Scientist: The target is a bacterial nucleotidyltransferase domain-containing protein: MIVQRIVEAYVPDKIILYGSYAYGMPRPDSDFDLLILKETTEPPRDRRFAVRKAIWPLPTTIPVEPLVVTESELARRLEIGDQYFQEIVSRGRTVYDRQGLARSRRMVRSRRPRLRSRRSASQRP

The starting minibinder is: NIAKKLIDIIFHLMFSIYDVIKKIKGKRKRFIKYNKFTQKNASKIKKGNIKDLIKVIKKLKKIYKKFKKALKKQ

Backbone model:
């Protein structure tokens, strides 16, 4: 439910669940820690705000902690040996992957999945 | 657009309060109570009525001050 709401409202490339809900023992006060891959030029604080707004009002009693990075930012952190990001990618659970949704290696397909066309599908009220 | 700006202020306040709650002892109980408040006011925020939005902002500022005070005391 939360992952689907982020996907629909924020349109990320990938979401990775990490922390206690992925590989720890979550406590009653544990948060959902989500790494969200999204190409954007916004500073990190604005990204976090956008995700939180997209899932509001929160229907659960479990807080969500979004961490939004671009592919280049993640690559840079891994290159310099950032252990925080290394743990997320190695032990985290991918709960959404835009490029993985339509793909089945067991099914023969005549064409590749299409690039998503960005047209103004939303309207101003 | 004034309503749009007021709604942005509300979301900034709501998430700032949330971040303060995470730092206070007993954060789970405080979060549940606070989440009930935001749900109760969700229709007012979604409607965009300026008078309702201003009232929500005033309530959120009081809540923020209360939690900031509690954070400083622990």
């Amino acid at each position: 439910m939360i992952v689907q709401r982020i996907v629909e409202a924020y349109v990320p490339d990938k979401i990775i669940l990490y922390g206690s809900y992925a590989y720890g023992m979550p406590r009653p006060d544990s948060d959902f820690d989500l790494l969200i891959l999204k190409e954007t030029t916004e500073p990190p604080r604005d990204r976090r705000f956008a995700v939180r707004k997209a899932i509001w009002p929160l229907p659960t009693t479990i807080p969500v902690e979004p961490l939004v990075v671009t592919e280049s930012e993640l690559a840079r952190r891994l290159e310099i040996g950032d252990q925080y990001f290394q743990e997320i990618v190695s032990r985290g659970r991918t709960v959404y992957d835009r490029q993985g949704l339509a793909r089945s290696r067991r099914m023969v397909r005549s064409r590749r999945p299409r690039l998503r066309s960005r047209r103004s599908a939303s309207q101003r009220p | 657009n004034i309503a749009k700006k007021l709604i942005d202020i509300i979301f900034h306040l709501m998430f700032s309060i949330y971040d303060v709650i995470k730092k206070i002892k007993g954060k789970r109980k405080r979060f549940i109570k606070y989440n009930k408040f935001t749900q109760k006011n969700a229709s007012k925020i979604k409607k965009g009525n300026i008078k309702d939005l201003i009232k929500v902002i005033k309530k959120l500022k009081k809540i923020y001050k209360k939690f900031k005070k509690a954070l400083k005391k622990q």

Where do they meet?

Colleague: Binder helix 1 lies against the target's helical Arg48, Phe49, Arg52, Lys53 and Trp56. Helix 2 reaches Trp56 and the target loops around Asp29 and Thr61. All structures and outcomes here come from prediction and may not reflect real binding.

Scientist: The first round is F31A. Binder Phe31 rests on target Thr61 and Pro63. Is the variant predicted to be less sticky?

Colleague: Yes, less sticky. Alanine only grazes Thr61, and nearby hydrogen bonds disappear, so the ring probably helps seat helix 2.

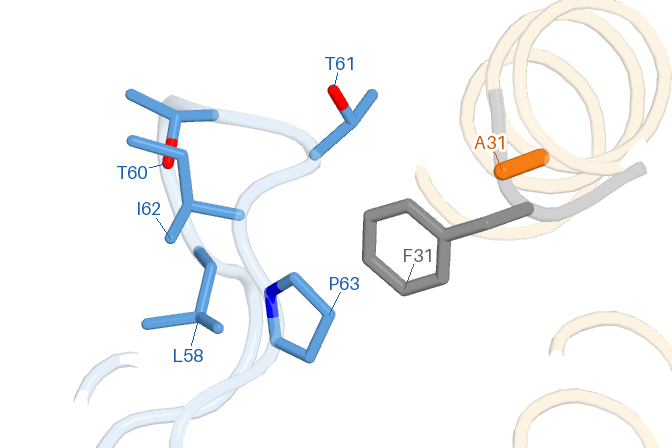
F31A near target Thr61 and Pro63, with the old side chain gray, the new orange and target residues blue. Throughout, dashed lines are the polar contacts of just the one model drawn; only those that persist from model to model count as bonds in the text.

Scientist: Binder Lys22 pairs with target Asp31 and Glu65. With K22L+F31M, is the modelled complex more or less stable?

Colleague: Less stable. Leucine touches target Pro63 and Glu65 but cannot form salt bridges, and methionine finds no lasting contact. Either could be responsible.

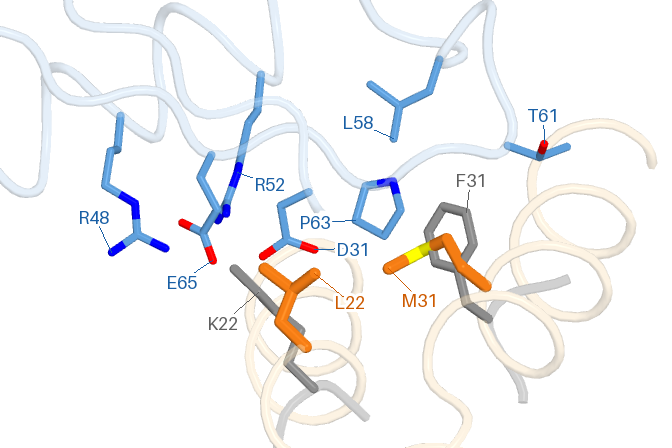
K22L+F31M near target Asp31, Pro63 and Glu65.

Scientist: Binder Asp8 skims target Phe49 and Lys53. Does D8E improve the predicted fit?

Colleague: No, it is about unchanged. Glutamate keeps the charge and stays at the fringe. We keep the starting design.

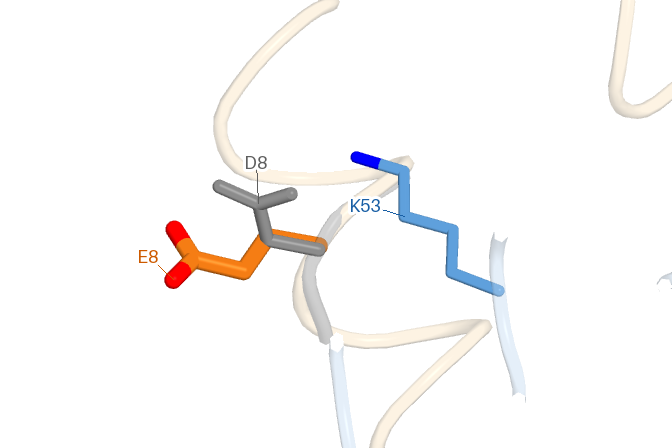
D8E near target Lys53.

Scientist: Next is F15Y+K22E+R28K+I45M. Besides Lys22, this changes binder Phe15, against target Phe49, Arg52 and Lys53; Arg28, hydrogen-bonded to target Pro28 and Thr61; and Ile45, on target Trp56. Is it bad news for predicted binding?

Colleague: Yes, very bad, with no reliable placement of the binder. Reversing a charge beside target Asp31 and Glu65 may contribute.

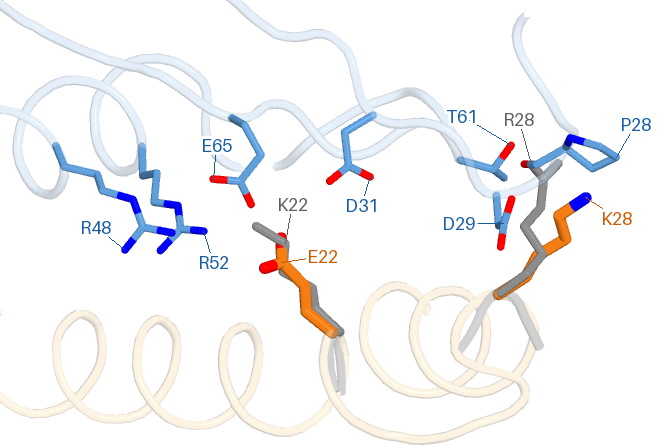
R28K and K22E, overlaid on the earlier pose, near target Pro28, Asp31 and Glu65.

Scientist: Binder Phe11 contacts target Phe49, Lys53 and Trp56; His12 contacts Phe49; Tyr18 contacts Arg52 and Pro63; and Arg30 has no steady partner. Is F11L+H12R+Y18Q+R30Y predicted to bind better?

Colleague: No, worse. Binder Leu11 and Arg12 keep those partners, Gln18 hydrogen-bonds to target Arg52, and Tyr30 stays unengaged. Helix 2 loses hydrogen bonds, but no single edit can be blamed.

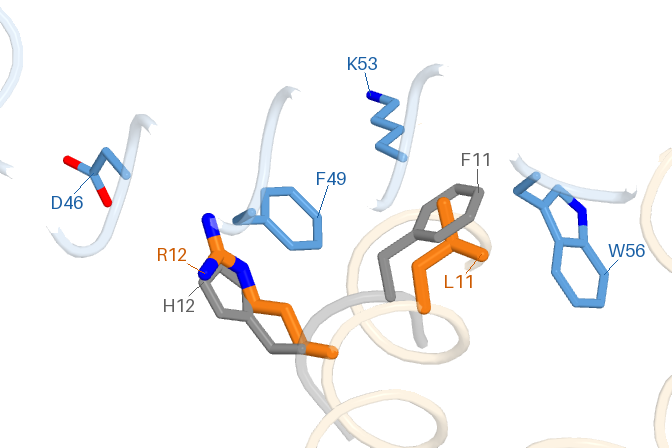
F11L and H12R near target Phe49, Lys53 and Trp56.

Scientist: R28I alone replaces the arginine bonded to target Pro28 and Thr61. Do the predictions say to avoid it?

Colleague: Yes, predicted binding drops sharply and the pose becomes uncertain. Isoleucine presumably lacks the reach and hydrogen-bond donors these loops suit.

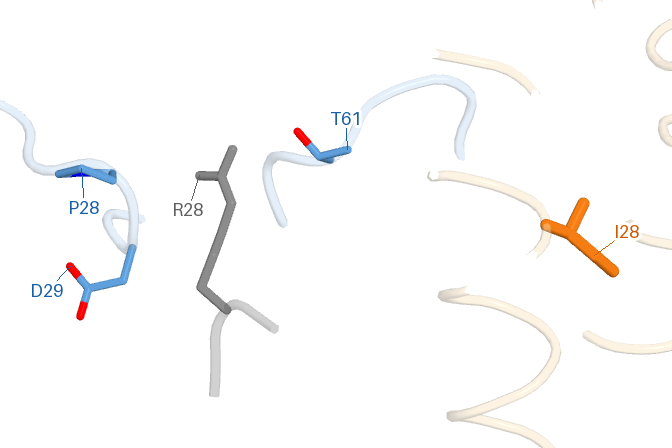
R28I, overlaid on the earlier pose, near target Pro28, Asp29 and Thr61.

Scientist: F15L+D19N changes the ring on target Phe49, Arg52 and Lys53, and the aspartate paired with Arg48 and Arg52. Is the binder expected to lose its grip?

Colleague: Yes, badly, and no dependable pose emerges. Less packing surface, the missing negative charge, or both could explain it.

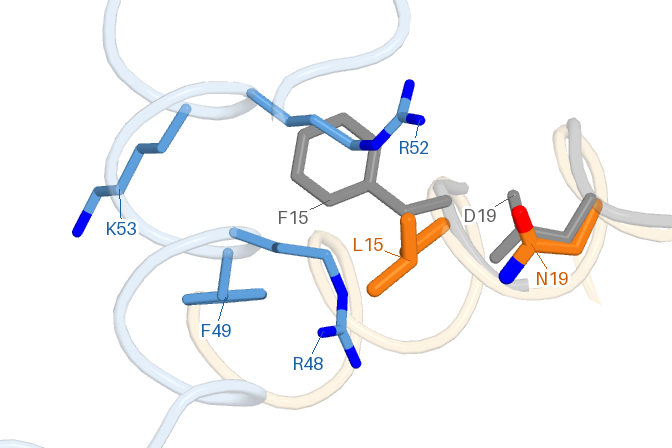
F15L+D19N near target Arg48, Phe49, Arg52 and Lys53.

Scientist: Binder Asn35 hydrogen-bonds to the backbone of target Leu58. What does N35M do to predicted stability?

Colleague: It lowers it. Methionine rests against Leu58 without that bond, suggesting that the backbone here prefers a polar partner.

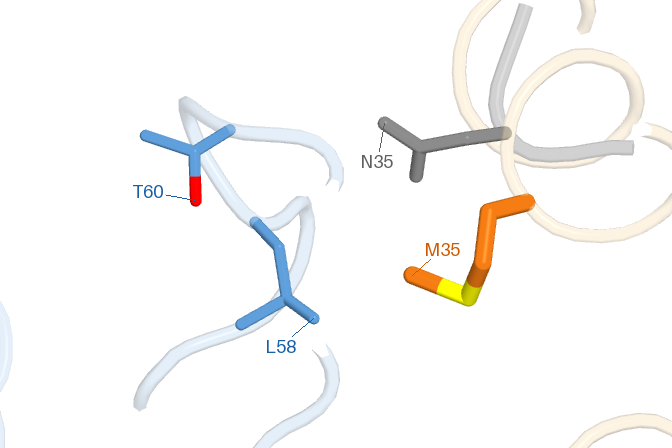
N35M near target Leu58 and Thr60.

Scientist: Binder Thr38 just brushes target Trp56, and Asp8 is peripheral. Does D8Q+T38V improve modelled complementarity?

Colleague: No, predicted binding worsens. Gln8 stays peripheral and Val38 packs against Trp56, but binder Asn35 and Gln39 lose their bonds to target Leu58, perhaps outweighing the new contacts.

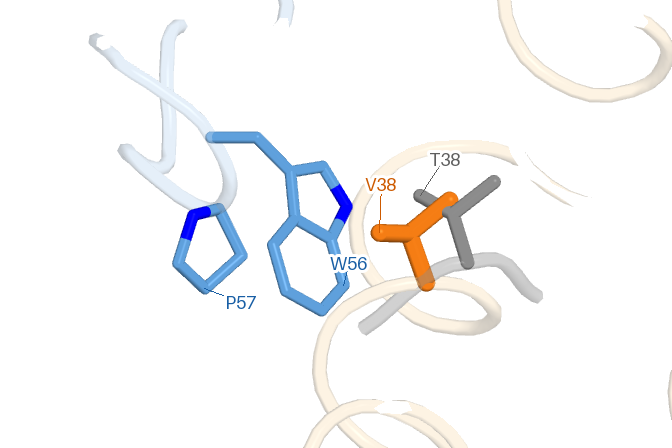
T38V near target Trp56 and Pro57.

Scientist: Is F11L alone, at the ring touching target Phe49, Lys53 and Trp56, bad news in the model?

Colleague: No, good news, and it becomes the best design so far. Leucine keeps those partners, while binder Phe15, Phe31 and Ala42 gain contact with target Trp56, Ile62 and Pro57, respectively. The smaller side chain may let the helices settle closer.

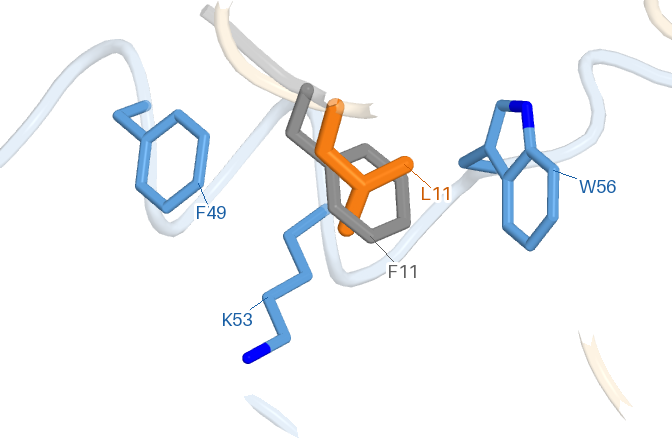
F11L near target Phe49, Lys53 and Trp56.

Scientist: On that design, H12V+D19L+R28Y+A42Y changes the partners of target Phe49, the arginine pair, the Pro28 loop, and Trp56 and Pro57. Is it the better predicted binder?

Colleague: No, far worse, with no trustworthy pose. Losing the Asp19 salt bridges or Arg28 hydrogen bonds from the binder could matter, as could crowding at position 42.

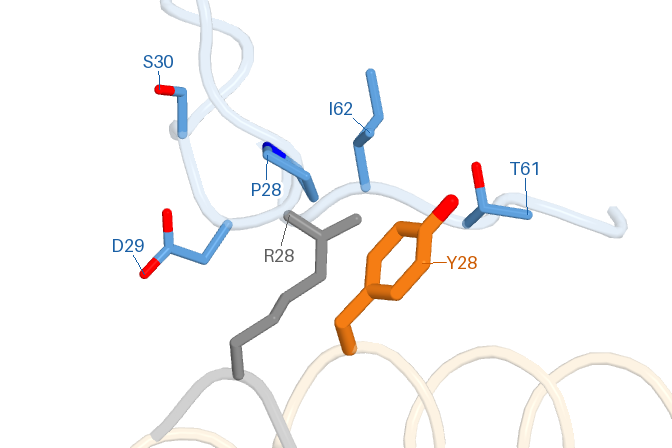
R28Y near target Pro28, Asp29 and Thr61.

Scientist: Binder Met14 lies on target Trp56, and Lys27 hardly reaches target Asp29. Should M14I+K27R be avoided?

Colleague: No, it boosts predicted binding and is carried forward. Ile14 stays on Trp56, while Arg27 bonds to the Asp29 backbone and forms a salt bridge with target Asp31. Arginine plausibly suits this acidic loop, though neither edit is tested alone.

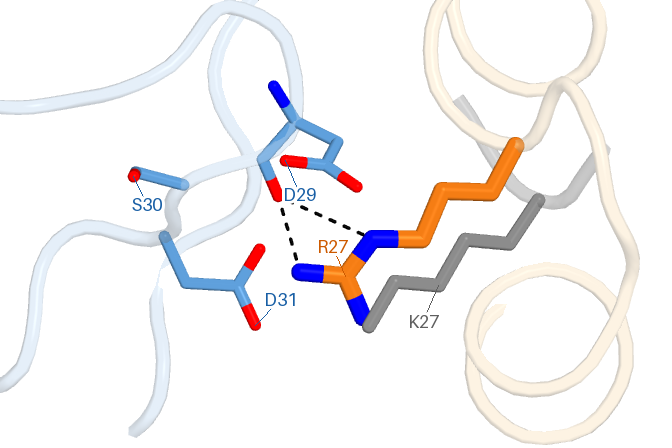
K27R near target Asp29, Ser30 and Asp31.

Scientist: L11K+K22R+R28H+A42V alters the binder's contacts with target Phe49, Lys53 and Trp56, with Glu65, with the Pro28 and Thr61 loops, and with Trp56 and Pro57. Is it less sticky in the prediction?

Colleague: Yes, much less. Arg22 adds a salt bridge to target Asp31, but Lys11 loses Phe49, His28 loses Thr61 and Val42 loses Trp56. Bonds to target Leu58 also vanish, so the damage may be shared.

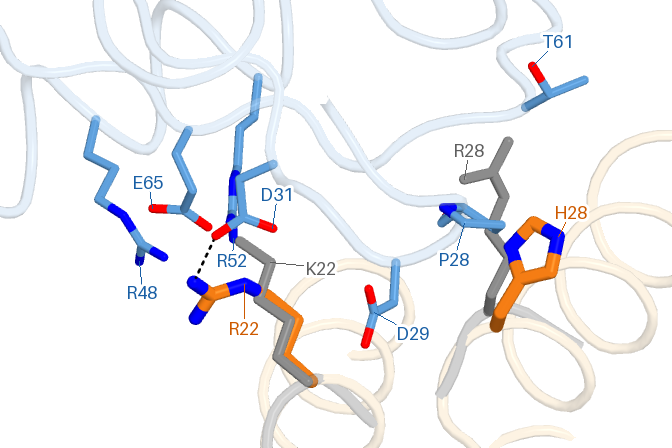
K22R and R28H near target Pro28, Asp31, Thr61 and Glu65.

Scientist: With T38K alone, replacing the threonine that brushes target Trp56, is the computed complex more or less stable?

Colleague: Much less stable. Lysine packs on Trp56 and bonds to its backbone, but binder Arg28 loses its bonds to target Thr61, and Phe31 leaves target Leu58. Helix 2 may shift in this setting.

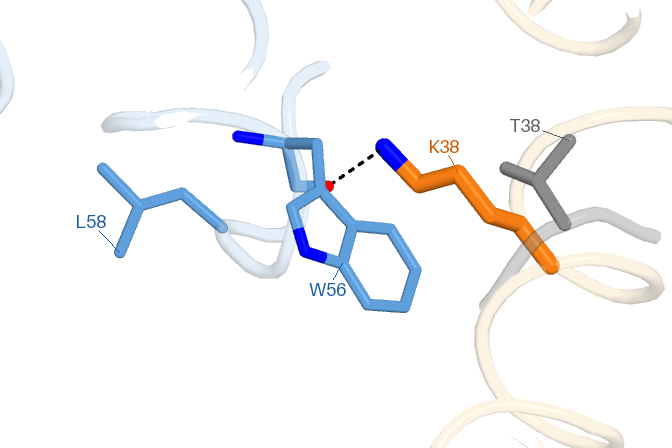
T38K near target Trp56 and Leu58.

Scientist: D8E+R28K+I32E+N35G changes peripheral Asp8, loop-binding Arg28, Ile32 on target Thr61, and Asn35, now bonded to target Leu58 and Thr60. Does the predicted fit improve?

Colleague: No, it worsens greatly. Glu8 gains a salt bridge with target Lys53, but Lys28, Glu32 and Gly35 largely let go, probably leaving helix 2 poorly anchored.

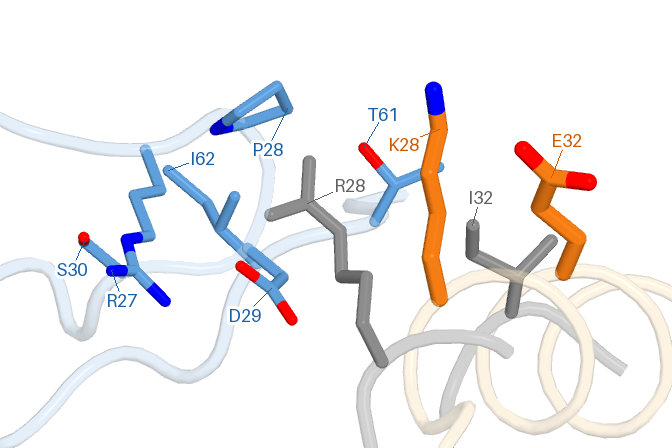
R28K and I32E near target Pro28, Asp29 and Thr61.

Scientist: Binder Leu11 and His12 share target Phe49, while Asn41 and Lys51 have no steady partners. Is L11F+H12R+N41H+K51S bad news for predicted binding?

Colleague: Yes. The edited positions keep the same contacts, but helix 2 loses some with target Trp56, Pro57 and Thr61. That fits the earlier preference for leucine without isolating it.

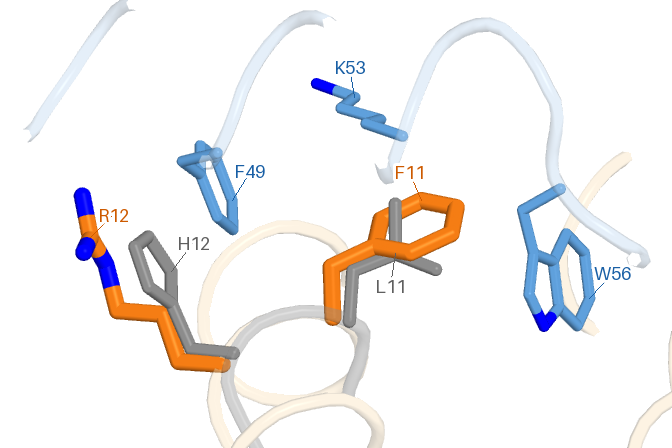
L11F and H12R near target Phe49, Lys53 and Trp56.

Scientist: Binder Tyr18 now only skims target Arg52 and Leu58, Thr38 brushes Trp56, and Ala42 touches Trp56 and Pro57. Binder Val56, in helix 3, has no steady partner. Is Y18E+T38K+A42V+V56I predicted to bind better?

Colleague: Yes, and it is kept. Glu18 forms a salt bridge with target Arg52, Lys38 grips Trp56 and its backbone, Val42 covers Trp56 and Pro57, and Ile56 stays unengaged. The charge pairing may help, but no edit earns sole credit. The contacts don't explain why T38K works here and fails alone.

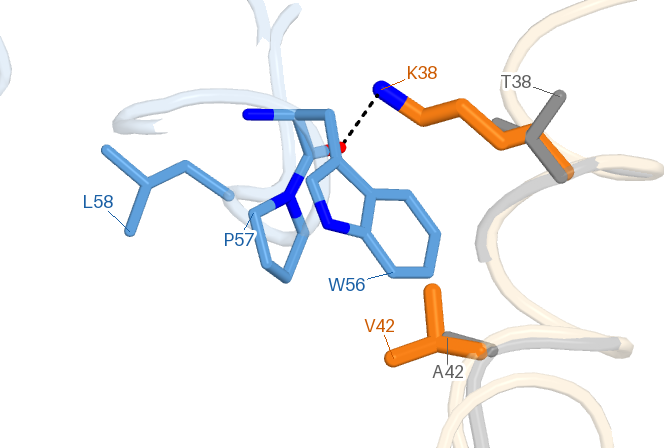
A42V and T38K near target Trp56, Pro57 and Leu58, with the old binder overlaid on the new pose.

Scientist: Which design is best overall?

Colleague: That one, combining F11L+M14I+Y18E+K27R+T38K+A42V+V56I. It has a confidently modelled interface and is predicted to bind far better than the start: NIAKKLIDIILHLIFSIEDVIKKIKGRRKRFIKYNKFKQKNVSKIKKGNIKDLIKIIKKLKKIYKKFKKALKKQ

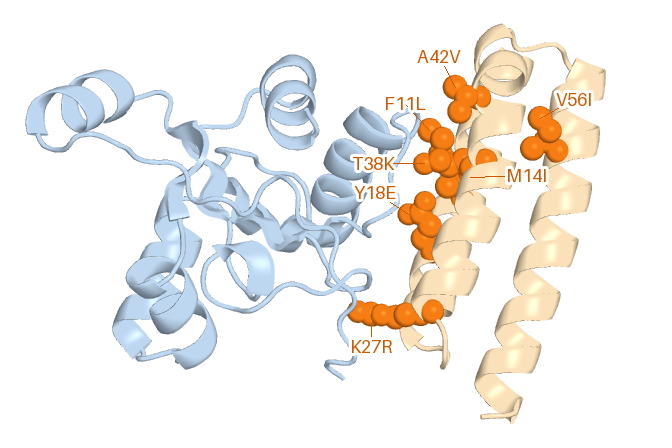
The final complex, with the target pale blue, the binder pale orange and changed side chains as orange spheres.

Scientist: So what does this target want?

Colleague: The predictions favor nonpolar cover over target Phe49 and Trp56, from binder Leu11, Ile14, Phe15, Val42 and Ile45, and a ring at binder position 31 against target Thr61 and Pro63. They favor matched charges too: acids at binder 18 and 19 facing the target's arginines, Lys22 facing Glu65, and Arg27 facing Asp31. Polar side chains at binder 35 and 39 suit the backbone around target Leu58. Several of these preferences rest only on combined edits.

The predictions argue against shrinking binder Phe31, making position 35 nonpolar, adding Lys38 alone, or replacing Arg28, since every variant without that arginine fares far worse. A new contact often fails to pay off when helix 2 loses its hold on the target's loops.